Shaping a nanobody against a PemK/MazF family toxin

The target is a type II toxin-antitoxin system PemK/MazF family toxin from a Planctomycetota bacterium, and the binder is a 119-residue nanobody.

Target sequence: MSFMPGDIVLISHAPYTNRLSAKARPCLVISGFQFNENGPDLFLAPISSVIRYGDTKQVVIESSDASFADTGLRVRSAIKCGAIFAYSKSQVCRKLGLVQSQILEQVTNKVIDILTTD

Starting design: EVQLVESGGGVVQPGGSLRLSCAASGSISYNILLAWYRQAPGKQRELVALITLGGYQKSADSVKGRFTISRVNAKDTVYLQMNSLRPEDTALYYCYMVDLRGADTTRYWGQGTLVTVSS

Backbone model:
Amino acid sequence: MSFMPGDIVLISHAPYTNRLSAKARPCLVISGFQFNENGPDLFLAPISSVIRYGDTKQVVIESSDASFADTGLRVRSAIKCGAIFAYSKSQVCRKLGLVQSQILEQVTNKVIDILTTD
Amino acid sequence: EVQLVESGGGVVQPGGSLRLSCAASGSISYNILLAWYRQAPGKQRELVALITLGGYQKSADSVKGRFTISRVNAKDTVYLQMNSLRPEDTALYYCYMVDLRGADTTRYWGQGTLVTVSS
């Protein structure tokens, strides 16, 4: 299974959730093609329907966007750019969809801001 | 624990070029962000250039078109190619790396290498 930055994947053992959760969860692939192909891992950002007003570390995916259907998400969701983690490619359940380049660019900028702000 | 060692600084005339190197004591392939910062005397430290694990690159406006960051994972080394140097580029240059493999974000700084641009 090949992965590109901007892909949305489902994982069953999200490290950012309670260990008792069994539900598959959507995540955004943020690692680049070369990293994804040359090693066993991906870097993922969690996607959640819990949207916190005023949170500067999230990017909202609006269900009214024309490209929303390409994501495979069911409801308006937020990408949690402050909770990025490494995850094994072999543990990915499946690809769900992808985000348009504008959303991936917004996520990249949020991640840069988080990692470069003291 | 990763250690970062910068090198390649020195004295250069305006219009000259330098290449800075940052050698890491461990693999840089899992660093989600690699960057160069600089601090001129009496000024705050500022971001110069960065490269992300996703392949995105960015340079500060003050150095855009003149400075290029690159990475060579096989050597565990990050470079800053500095062209068309100006006196205002005089600063202590620091390597910065972010690792997210652990439970927490780990940030690494080098000790810095001095670049002096003077005629």

Residues are numbered sequentially along each chain, without an antibody numbering scheme. Every structure and effect on binding described here comes from computation, not experiment.

The starting design sits against a largely hydrophobic surface. The target's helical Ile112 and Leu115 are covered by the binder's Ile32 and Leu33 in CDR1, Leu50, Thr52 and Tyr56 in CDR2, and Val98 in CDR3. The binder's Tyr30, Ile32, Leu53 and Leu100 gather around the target's Phe43, on a strand, while its Tyr96 and Arg107 hydrogen-bond to backbone at the helix's end. Each candidate mutates the working design, the best so far, and is compared with it.

The binder's Thr106, in CDR3, has no steady contact with the target. What does T106S do?

Result: Predicted binding is unchanged, and the starting design stays. Serine makes no contact either, so the missing methyl group probably matters little.

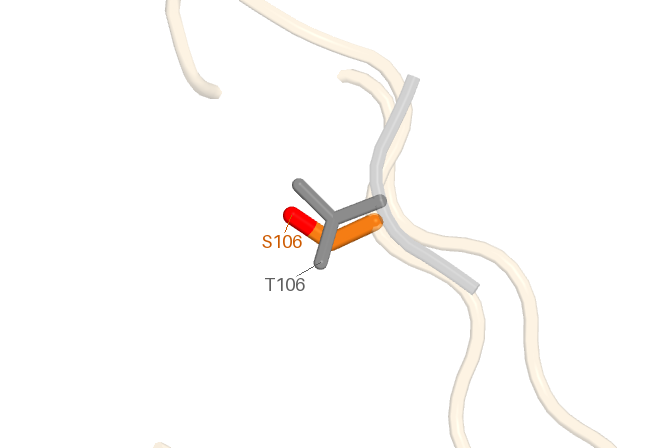
T106S, with no target residue near enough to draw; close-ups show old side chains in gray, new ones in orange and target residues in blue. These views use one predicted model apiece and draw its polar contacts as dashes; the text follows the consensus of the predictions, so the two can differ.

Gly55 and Lys58 in CDR2 and Asp99 in CDR3 also lack steady contacts. What comes of combining G55D, K58R and D99T?

Result: A predicted gain, and this becomes the working design. Arg58 hydrogen-bonds to the target's Asn109, packs against Ile112 and forms a salt bridge with Asp113, while Asp55 and Thr99 make no steady contact. The binder's Gly102 also gains a backbone hydrogen bond to the target's Ala86. Arginine's reach may help, but the three mutations share the credit.

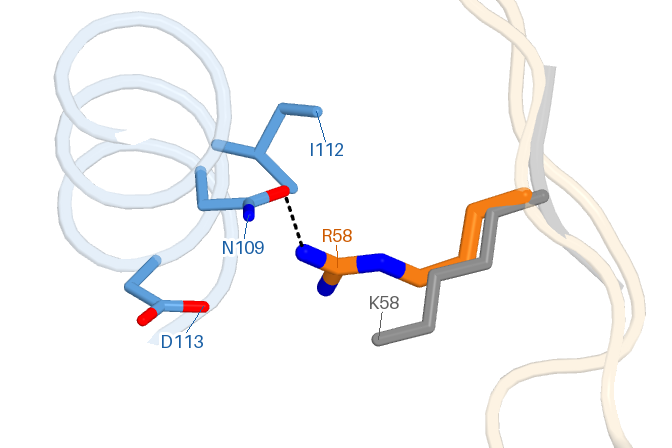
K58R with the target's Asn109, Ile112 and Asp113.

The binder's Ile32 touches the target's Phe43 and Leu115, Leu33 touches Ile112, Leu115 and Thr116, and Tyr96 bonds to the Leu115 backbone. With Arg58 on the helix too, how do I32V, L33K, R58M and Y96N fare?

Result: The calculation shows no clear preference, so none is kept. Val32 retains both partners, Lys33 packs on the target's Leu115 and bonds to its backbone, Met58 touches only Ile112, and Asn96 loses contact. The lost polar bonds may be dispensable or offset by new ones.

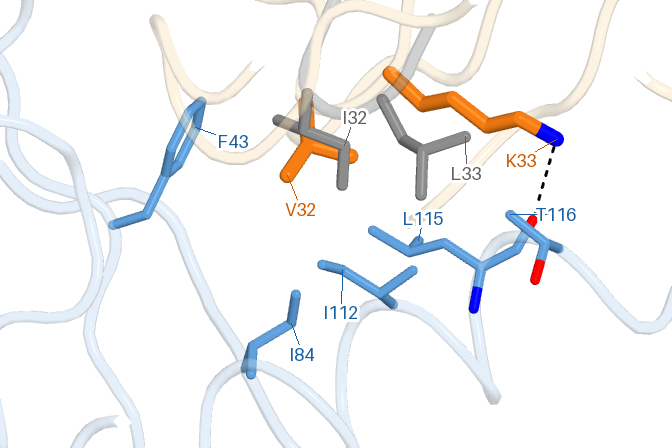
I32V and L33K with the target's Phe43, Ile84, Ile112, Leu115 and Thr116.

The binder's Leu33 and Tyr96 meet the end of the target's helix, and Gly102 pairs with its Ala86. What happens with L33R, Y96F and G102D?

Result: A large predicted loss, and the candidate is dropped. No reliable pose emerges, so there are no contacts to interpret. Arginine's bulky charged tip may suit the hydrophobic helix face poorly, but its effect is not isolated.

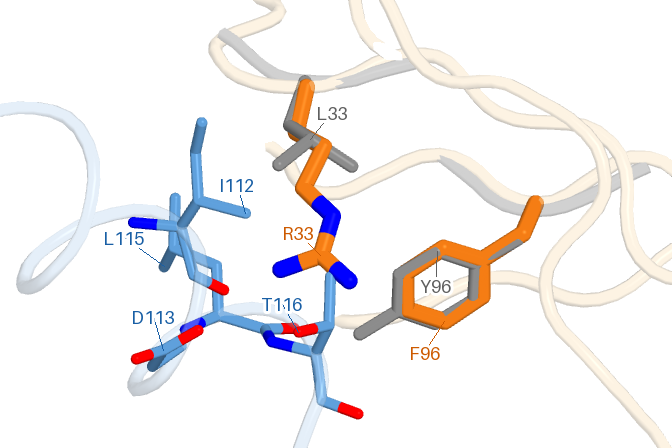
L33R and Y96F laid onto the earlier pose, with the target's Ile112, Asp113, Leu115 and Thr116.

The binder's Leu100 rests on the target's Phe43, Phe85 and Ala86. Arg107 packs on the target's Leu115, bonds to the backbone of Ile114 and Thr117, and pairs with Asp118. What if L100F and R107N join L33R on the helix?

Result: The calculation strongly disfavors this set, which is discarded, again without a dependable pose. Both such candidates contain Arg33, casting suspicion on it, though crowding by Phe100 could contribute.

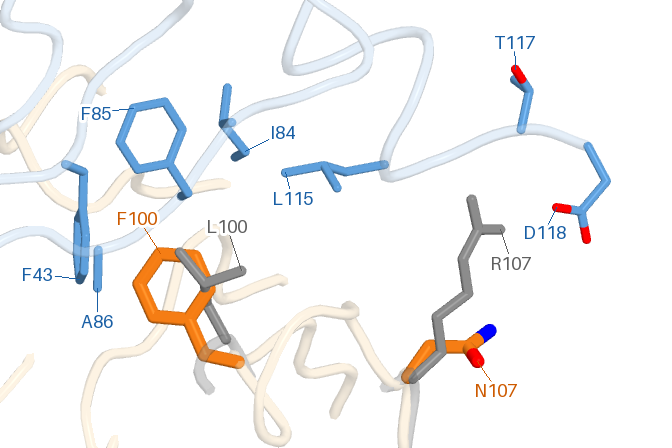
L100F and R107N laid onto the earlier pose, with the target's Phe43, Ile84, Phe85, Ala86, Leu115, Thr117 and Asp118.

The binder's Gly102 meets the target's Ala86 backbone to backbone. What is the effect of G102Y?

Result: Predicted binding holds level, and glycine stays. Tyr102 makes the same bond, which needs no particular side chain, and its ring adds no steady contact.

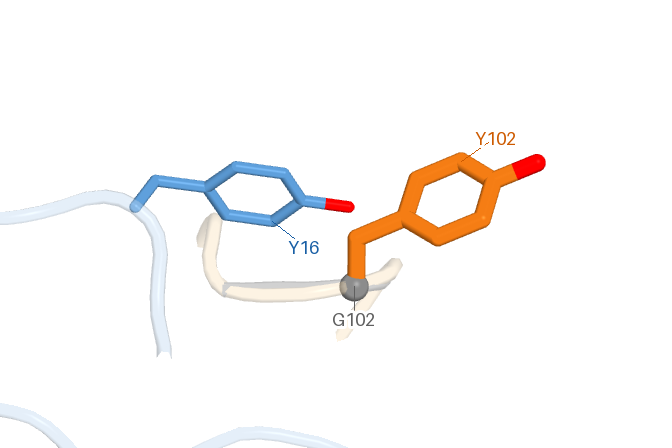
G102Y with the target's Tyr16.

The binder's Ile32 spans the target's Phe43 and Leu115. Where does I32T lead?

Result: Predicted binding is reduced, so isoleucine remains. Thr32 keeps Phe43 but lets go of Leu115, and the binder's bonds to the target's Asn109 and Ala86 disappear. Since similarly sized valine kept both partners, the likely problem is a hydroxyl in a greasy site.

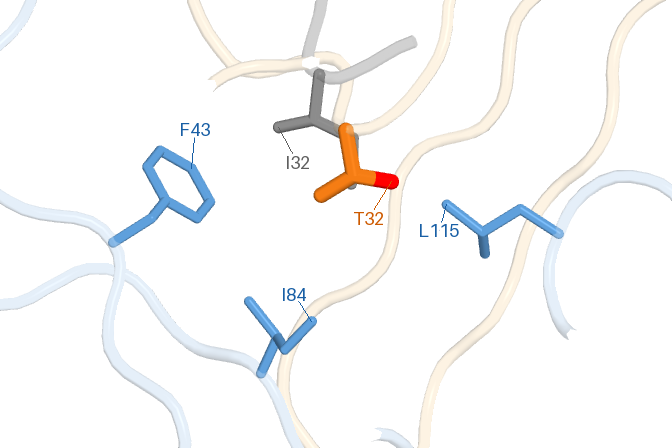
I32T with the target's Phe43, Ile84 and Leu115.

Beside the packing from Ile32, Leu33 and Leu100, the binder's Tyr56 lies on the target's Thr108 and Ile112 and bonds to Asn109. What follows from I32L, L33F, Y56P and L100M?

Result: Predicted binding falls sharply, and all four are rejected. Leu32, Phe33 and Met100 still pack against largely the same residues, but Pro56 loses contact, and the binder's Tyr30 leaves the target's Asp41 and Phe43. Trading a broad ring for backbone-constraining proline is a plausible cause, though the other mutations may contribute.

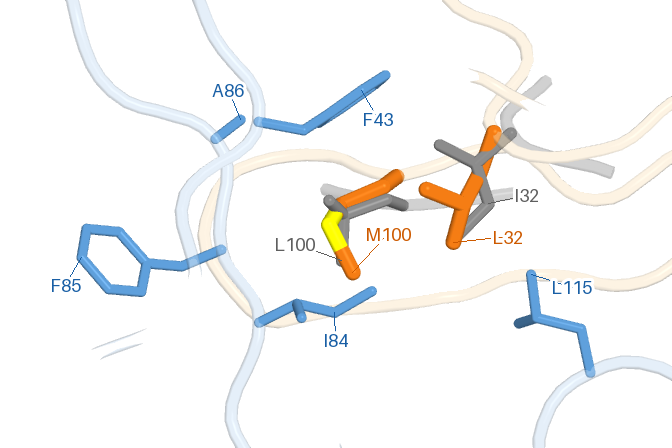
L100M and I32L with the target's Phe43, Ile84, Phe85, Ala86 and Leu115.

In CDR2, Leu53 touches the target's Phe35 and Phe43. The binder's Arg58 holds the helix, and Leu100 covers the strands. How do L53V, R58L and L100V compare?

Result: There is no clear predicted change, and nothing carries forward. Val53 keeps both rings, touches the target's Ser31 and bonds through its backbone to Gly32. Val100 retains the target's Phe43 and Phe85, while Leu58 loses contact. Smaller hydrophobic side chains apparently suffice at 53 and 100.

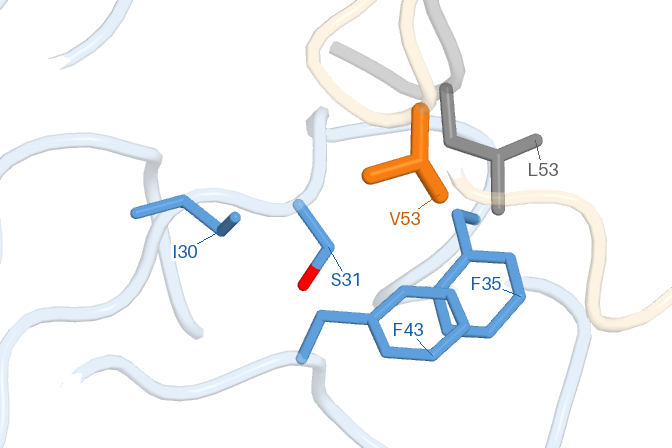
L53V with the target's Ile30, Ser31, Phe35 and Phe43.

Ala103 in CDR3 only grazes the target's Ile84 and Phe85. What does A103D bring?

Result: The calculation is indifferent, and alanine stays. Asp103 is equally peripheral, so its charge can probably remain in water.

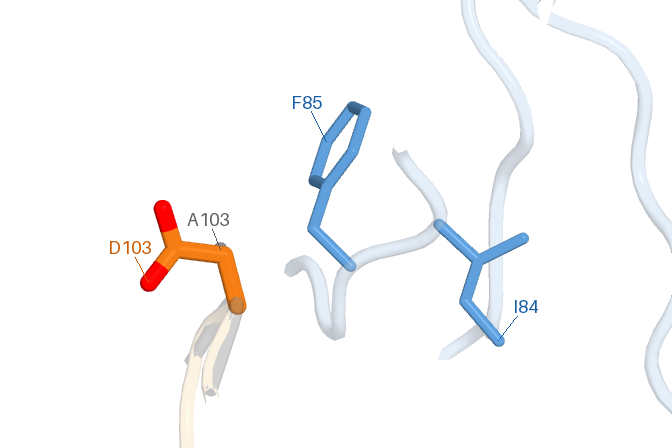
A103D with the target's Ile84 and Phe85.

The binder's Gly54 brushes the target's Ile30, Ser31 and Gly32, while Leu33, Arg58 and Tyr96 engage the helix. What about L33V, G54A, R58E and Y96F?

Result: Predicted binding is about the same, and the working design stands. Val33 packs only on the target's Leu115, Ala54 and Phe96 make glancing contact, and Glu58 makes nothing steady. Even charge reversal at 58 is tolerated in this combination, suggesting that the salt bridge is not essential.

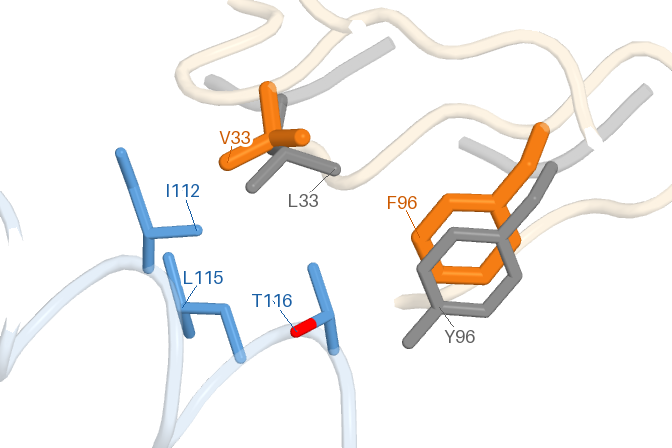
L33V and Y96F with the target's Ile112, Leu115 and Thr116.

Thr52 in CDR2 packs against the target's Ile112. What does T52V change?

Result: Predicted binding is improved, and Val52 enters the working design. It touches the same residue with a methyl replacing the hydroxyl, probably a better match for a nonpolar neighbor. The binder's Leu53 gains the target's Ile30 and Thr108, and Asp55 reaches Gly32, although the binder's Tyr30 gives up Phe35 and Asp41.

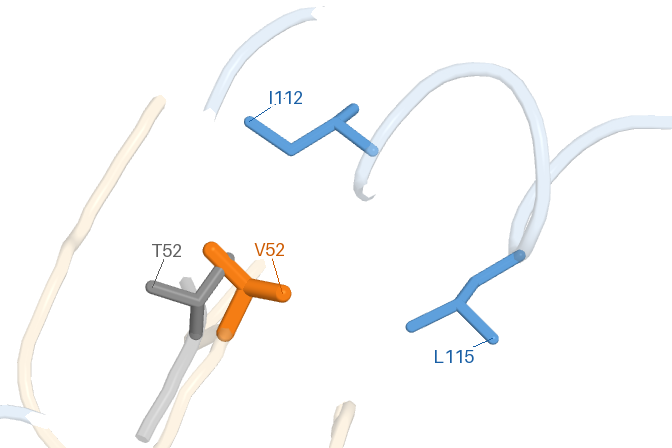
T52V with the target's Ile112 and Leu115.

The binder's Asp55 now packs on the target's Gly32 and Gln34 and bonds to the backbone of Phe33, Gln34 and Phe35. Val52 touches Ile112, Gly54 skims Phe35, and Tyr96 bonds to Leu115. How do V52I, G54A, D55N and Y96F perform?

Result: Neither a predicted gain nor a loss, so they are set aside. Ile52 adds the target's Thr108, and Ala54 packs on Phe35, but Asn55 and Phe96 lack their predecessors' hydrogen bonds. Extra packing may balance the lost bonds.

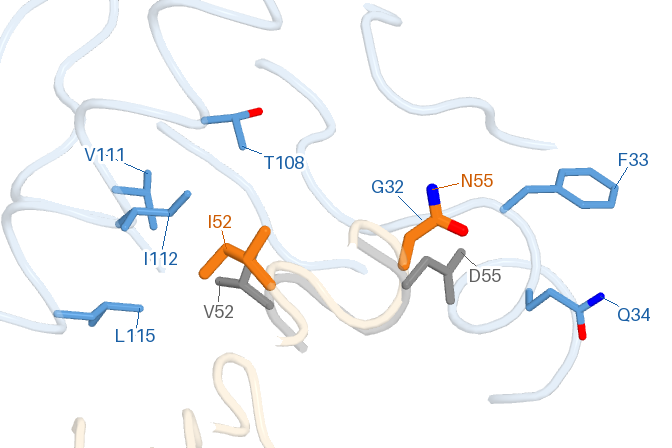
D55N and V52I with the target's Gly32, Phe33, Gln34, Thr108, Val111, Ile112 and Leu115.

Leu50 in CDR2 also lies against the target's Ile112. How does the calculation judge L50H?

Result: It is disfavored, and leucine is retained. His50 still touches Ile112, so lost contact is not the explanation. A polar ring probably suits that hydrocarbon surface less well.

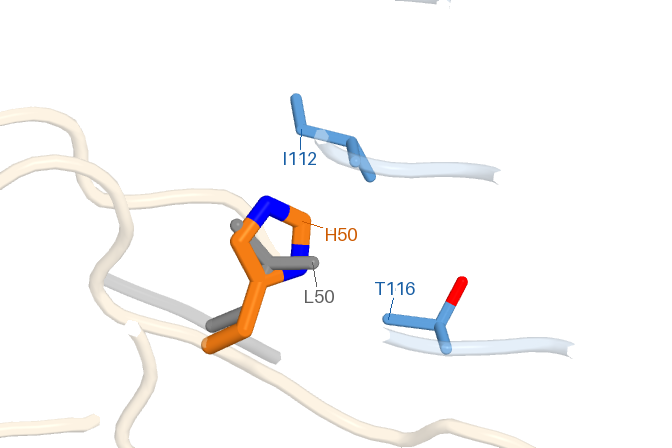
L50H with the target's Ile112 and Thr116.

In CDR1, Ile28 has no steady contact, Tyr30 now grazes the target's Asp41 and Phe43, and Asn31 grazes Phe43. The binder's Leu53 packs on the target's Ile30 and Thr108 and bonds to the Gly32 backbone. What results from I28T, Y30G, N31T and L53G?

Result: The calculation favors this candidate, making it the working design. Gly53 keeps the backbone bond, Gly30 and Thr31 barely reach the target, and Thr28 stays clear. The binder's Leu33 and Val98 gain packing on the target's Thr116 and Leu115, respectively. Less bulk may let the loops settle, but no single mutation can be credited.

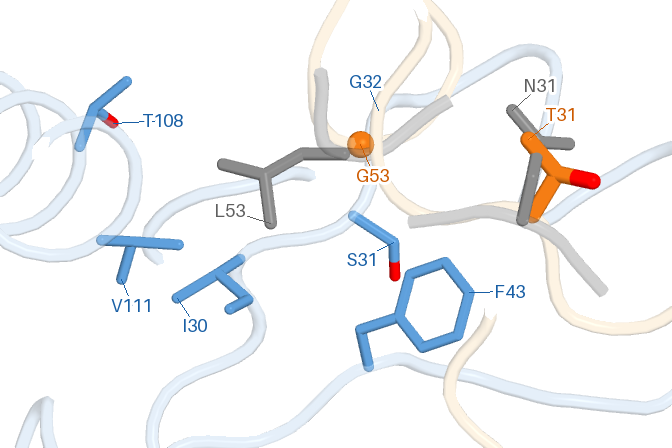
L53G and N31T with the target's Ile30, Ser31, Gly32, Phe43, Thr108 and Val111.

The binder's Thr31 brushes the target's Phe35 and Phe43, Ile32 packs on Phe43 and Leu115, and Gly53 bonds to Gly32. What do T31S, I32P and G53P do together?

Result: A predicted loss, and they are not adopted. Ser31 remains marginal and Pro32 keeps both partners. Pro53 packs on the target's Phe35 and Phe43 but lacks the Gly32 bond, and the binder's Asp55 loses Gly32 and Gln34. Proline has no backbone NH and restricts loop shape, which may explain the loss.

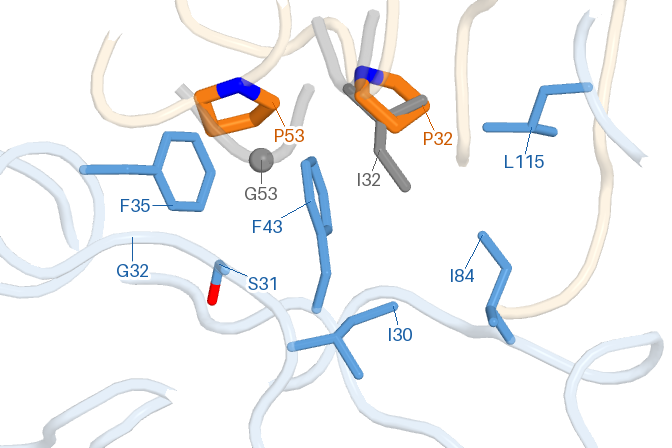
G53P and I32P with the target's Ile30, Ser31, Gly32, Phe35, Phe43, Ile84 and Leu115.

Return to the binder's Leu50, against the target's Ile112. What does L50I do?

Result: Predicted binding barely moves, and leucine stays. Ile50 keeps the contact, although the binder's Arg58 slips off Ile112. Alongside histidine, this suggests that nonpolar character matters more than branching.

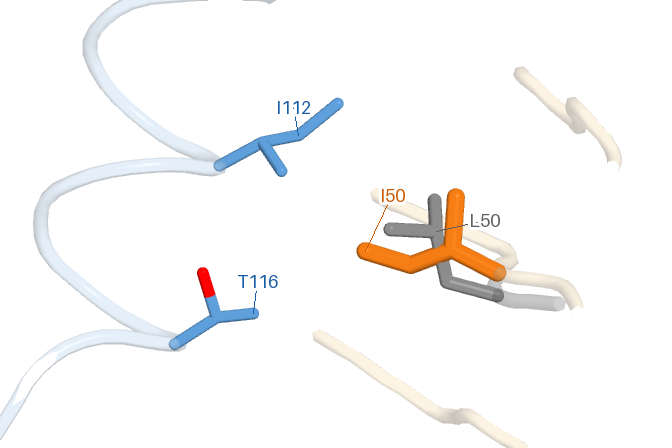
L50I with the target's Ile112 and Thr116.

The binder's Gly53 and Gly102 bond to the target's Gly32 and Ala86, while Tyr96 and Arg107 bond to backbone around Leu115. How do G53F, Y96F, G102A and R107N fare?

Result: The calculation rates them level with the working design, which stands. Phe53 and Ala102 preserve their backbone bonds, and Phe53 adds the target's Ile30, Ser31, Thr108 and Val111. Phe96 barely makes contact and Asn107 makes nothing steady, so gains and losses may cancel.

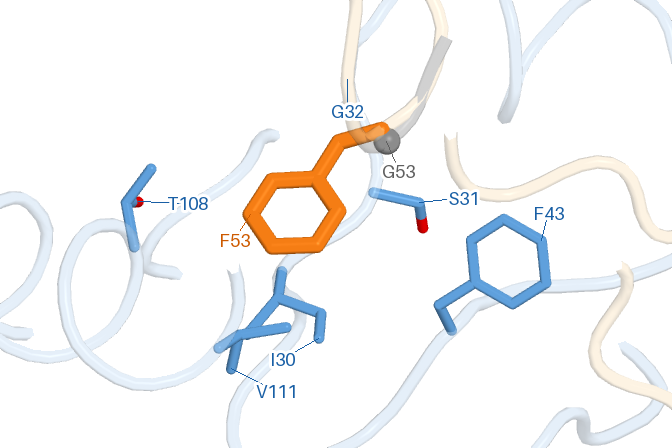
G53F with the target's Ile30, Ser31, Gly32, Phe43, Thr108 and Val111.

The best design overall carries I28T, Y30G, N31T, T52V, L53G, G55D, K58R and D99T. Its predicted binding is far better than the starting design's, and its interface is modelled with confidence.

Final design: EVQLVESGGGVVQPGGSLRLSCAASGSTSGTILLAWYRQAPGKQRELVALIVGGDYQRSADSVKGRFTISRVNAKDTVYLQMNSLRPEDTALYYCYMVTLRGADTTRYWGQGTLVTVSS

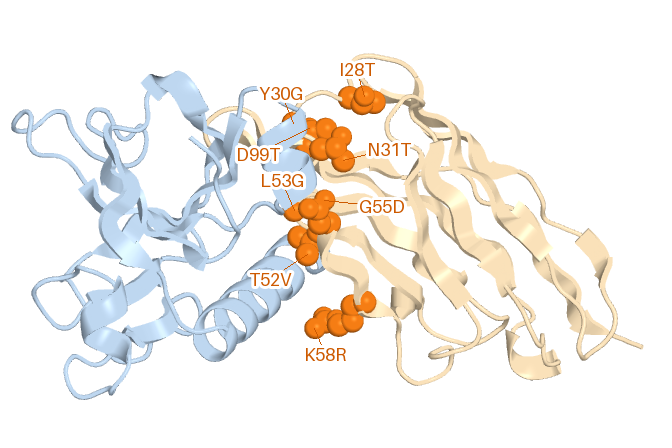
The final complex, with the target pale blue, the binder pale orange and side chains that differ from the start as orange spheres.

What does this target want from a binder? The predictions favor nonpolar cover for its Ile112, Leu115 and Phe43. The clearest evidence is for aliphatic side chains at binder positions 32, 50 and 52, where single mutations show polar alternatives faring worse. Leu33, Tyr56, Val98 and Leu100 complete that cover.

Around it, the favored design pairs backbone at binder positions 53 and 102 with the target's Gly32 and Ala86, and both positions accept small or aromatic side chains. The binder's Asp55, Arg58, Tyr96 and Arg107 add hydrogen bonds, as does Tyr37 in the framework, to the target's Thr116. The first four can each be replaced in some combination without a predicted loss.

The predictions argue against threonine at binder positions 32 and 52 and histidine at 50. More tentatively, since they appear only in combinations, they discourage arginine or phenylalanine at 33, phenylalanine or methionine at 100, aspartate at 102, and proline at 32, 53 or 56.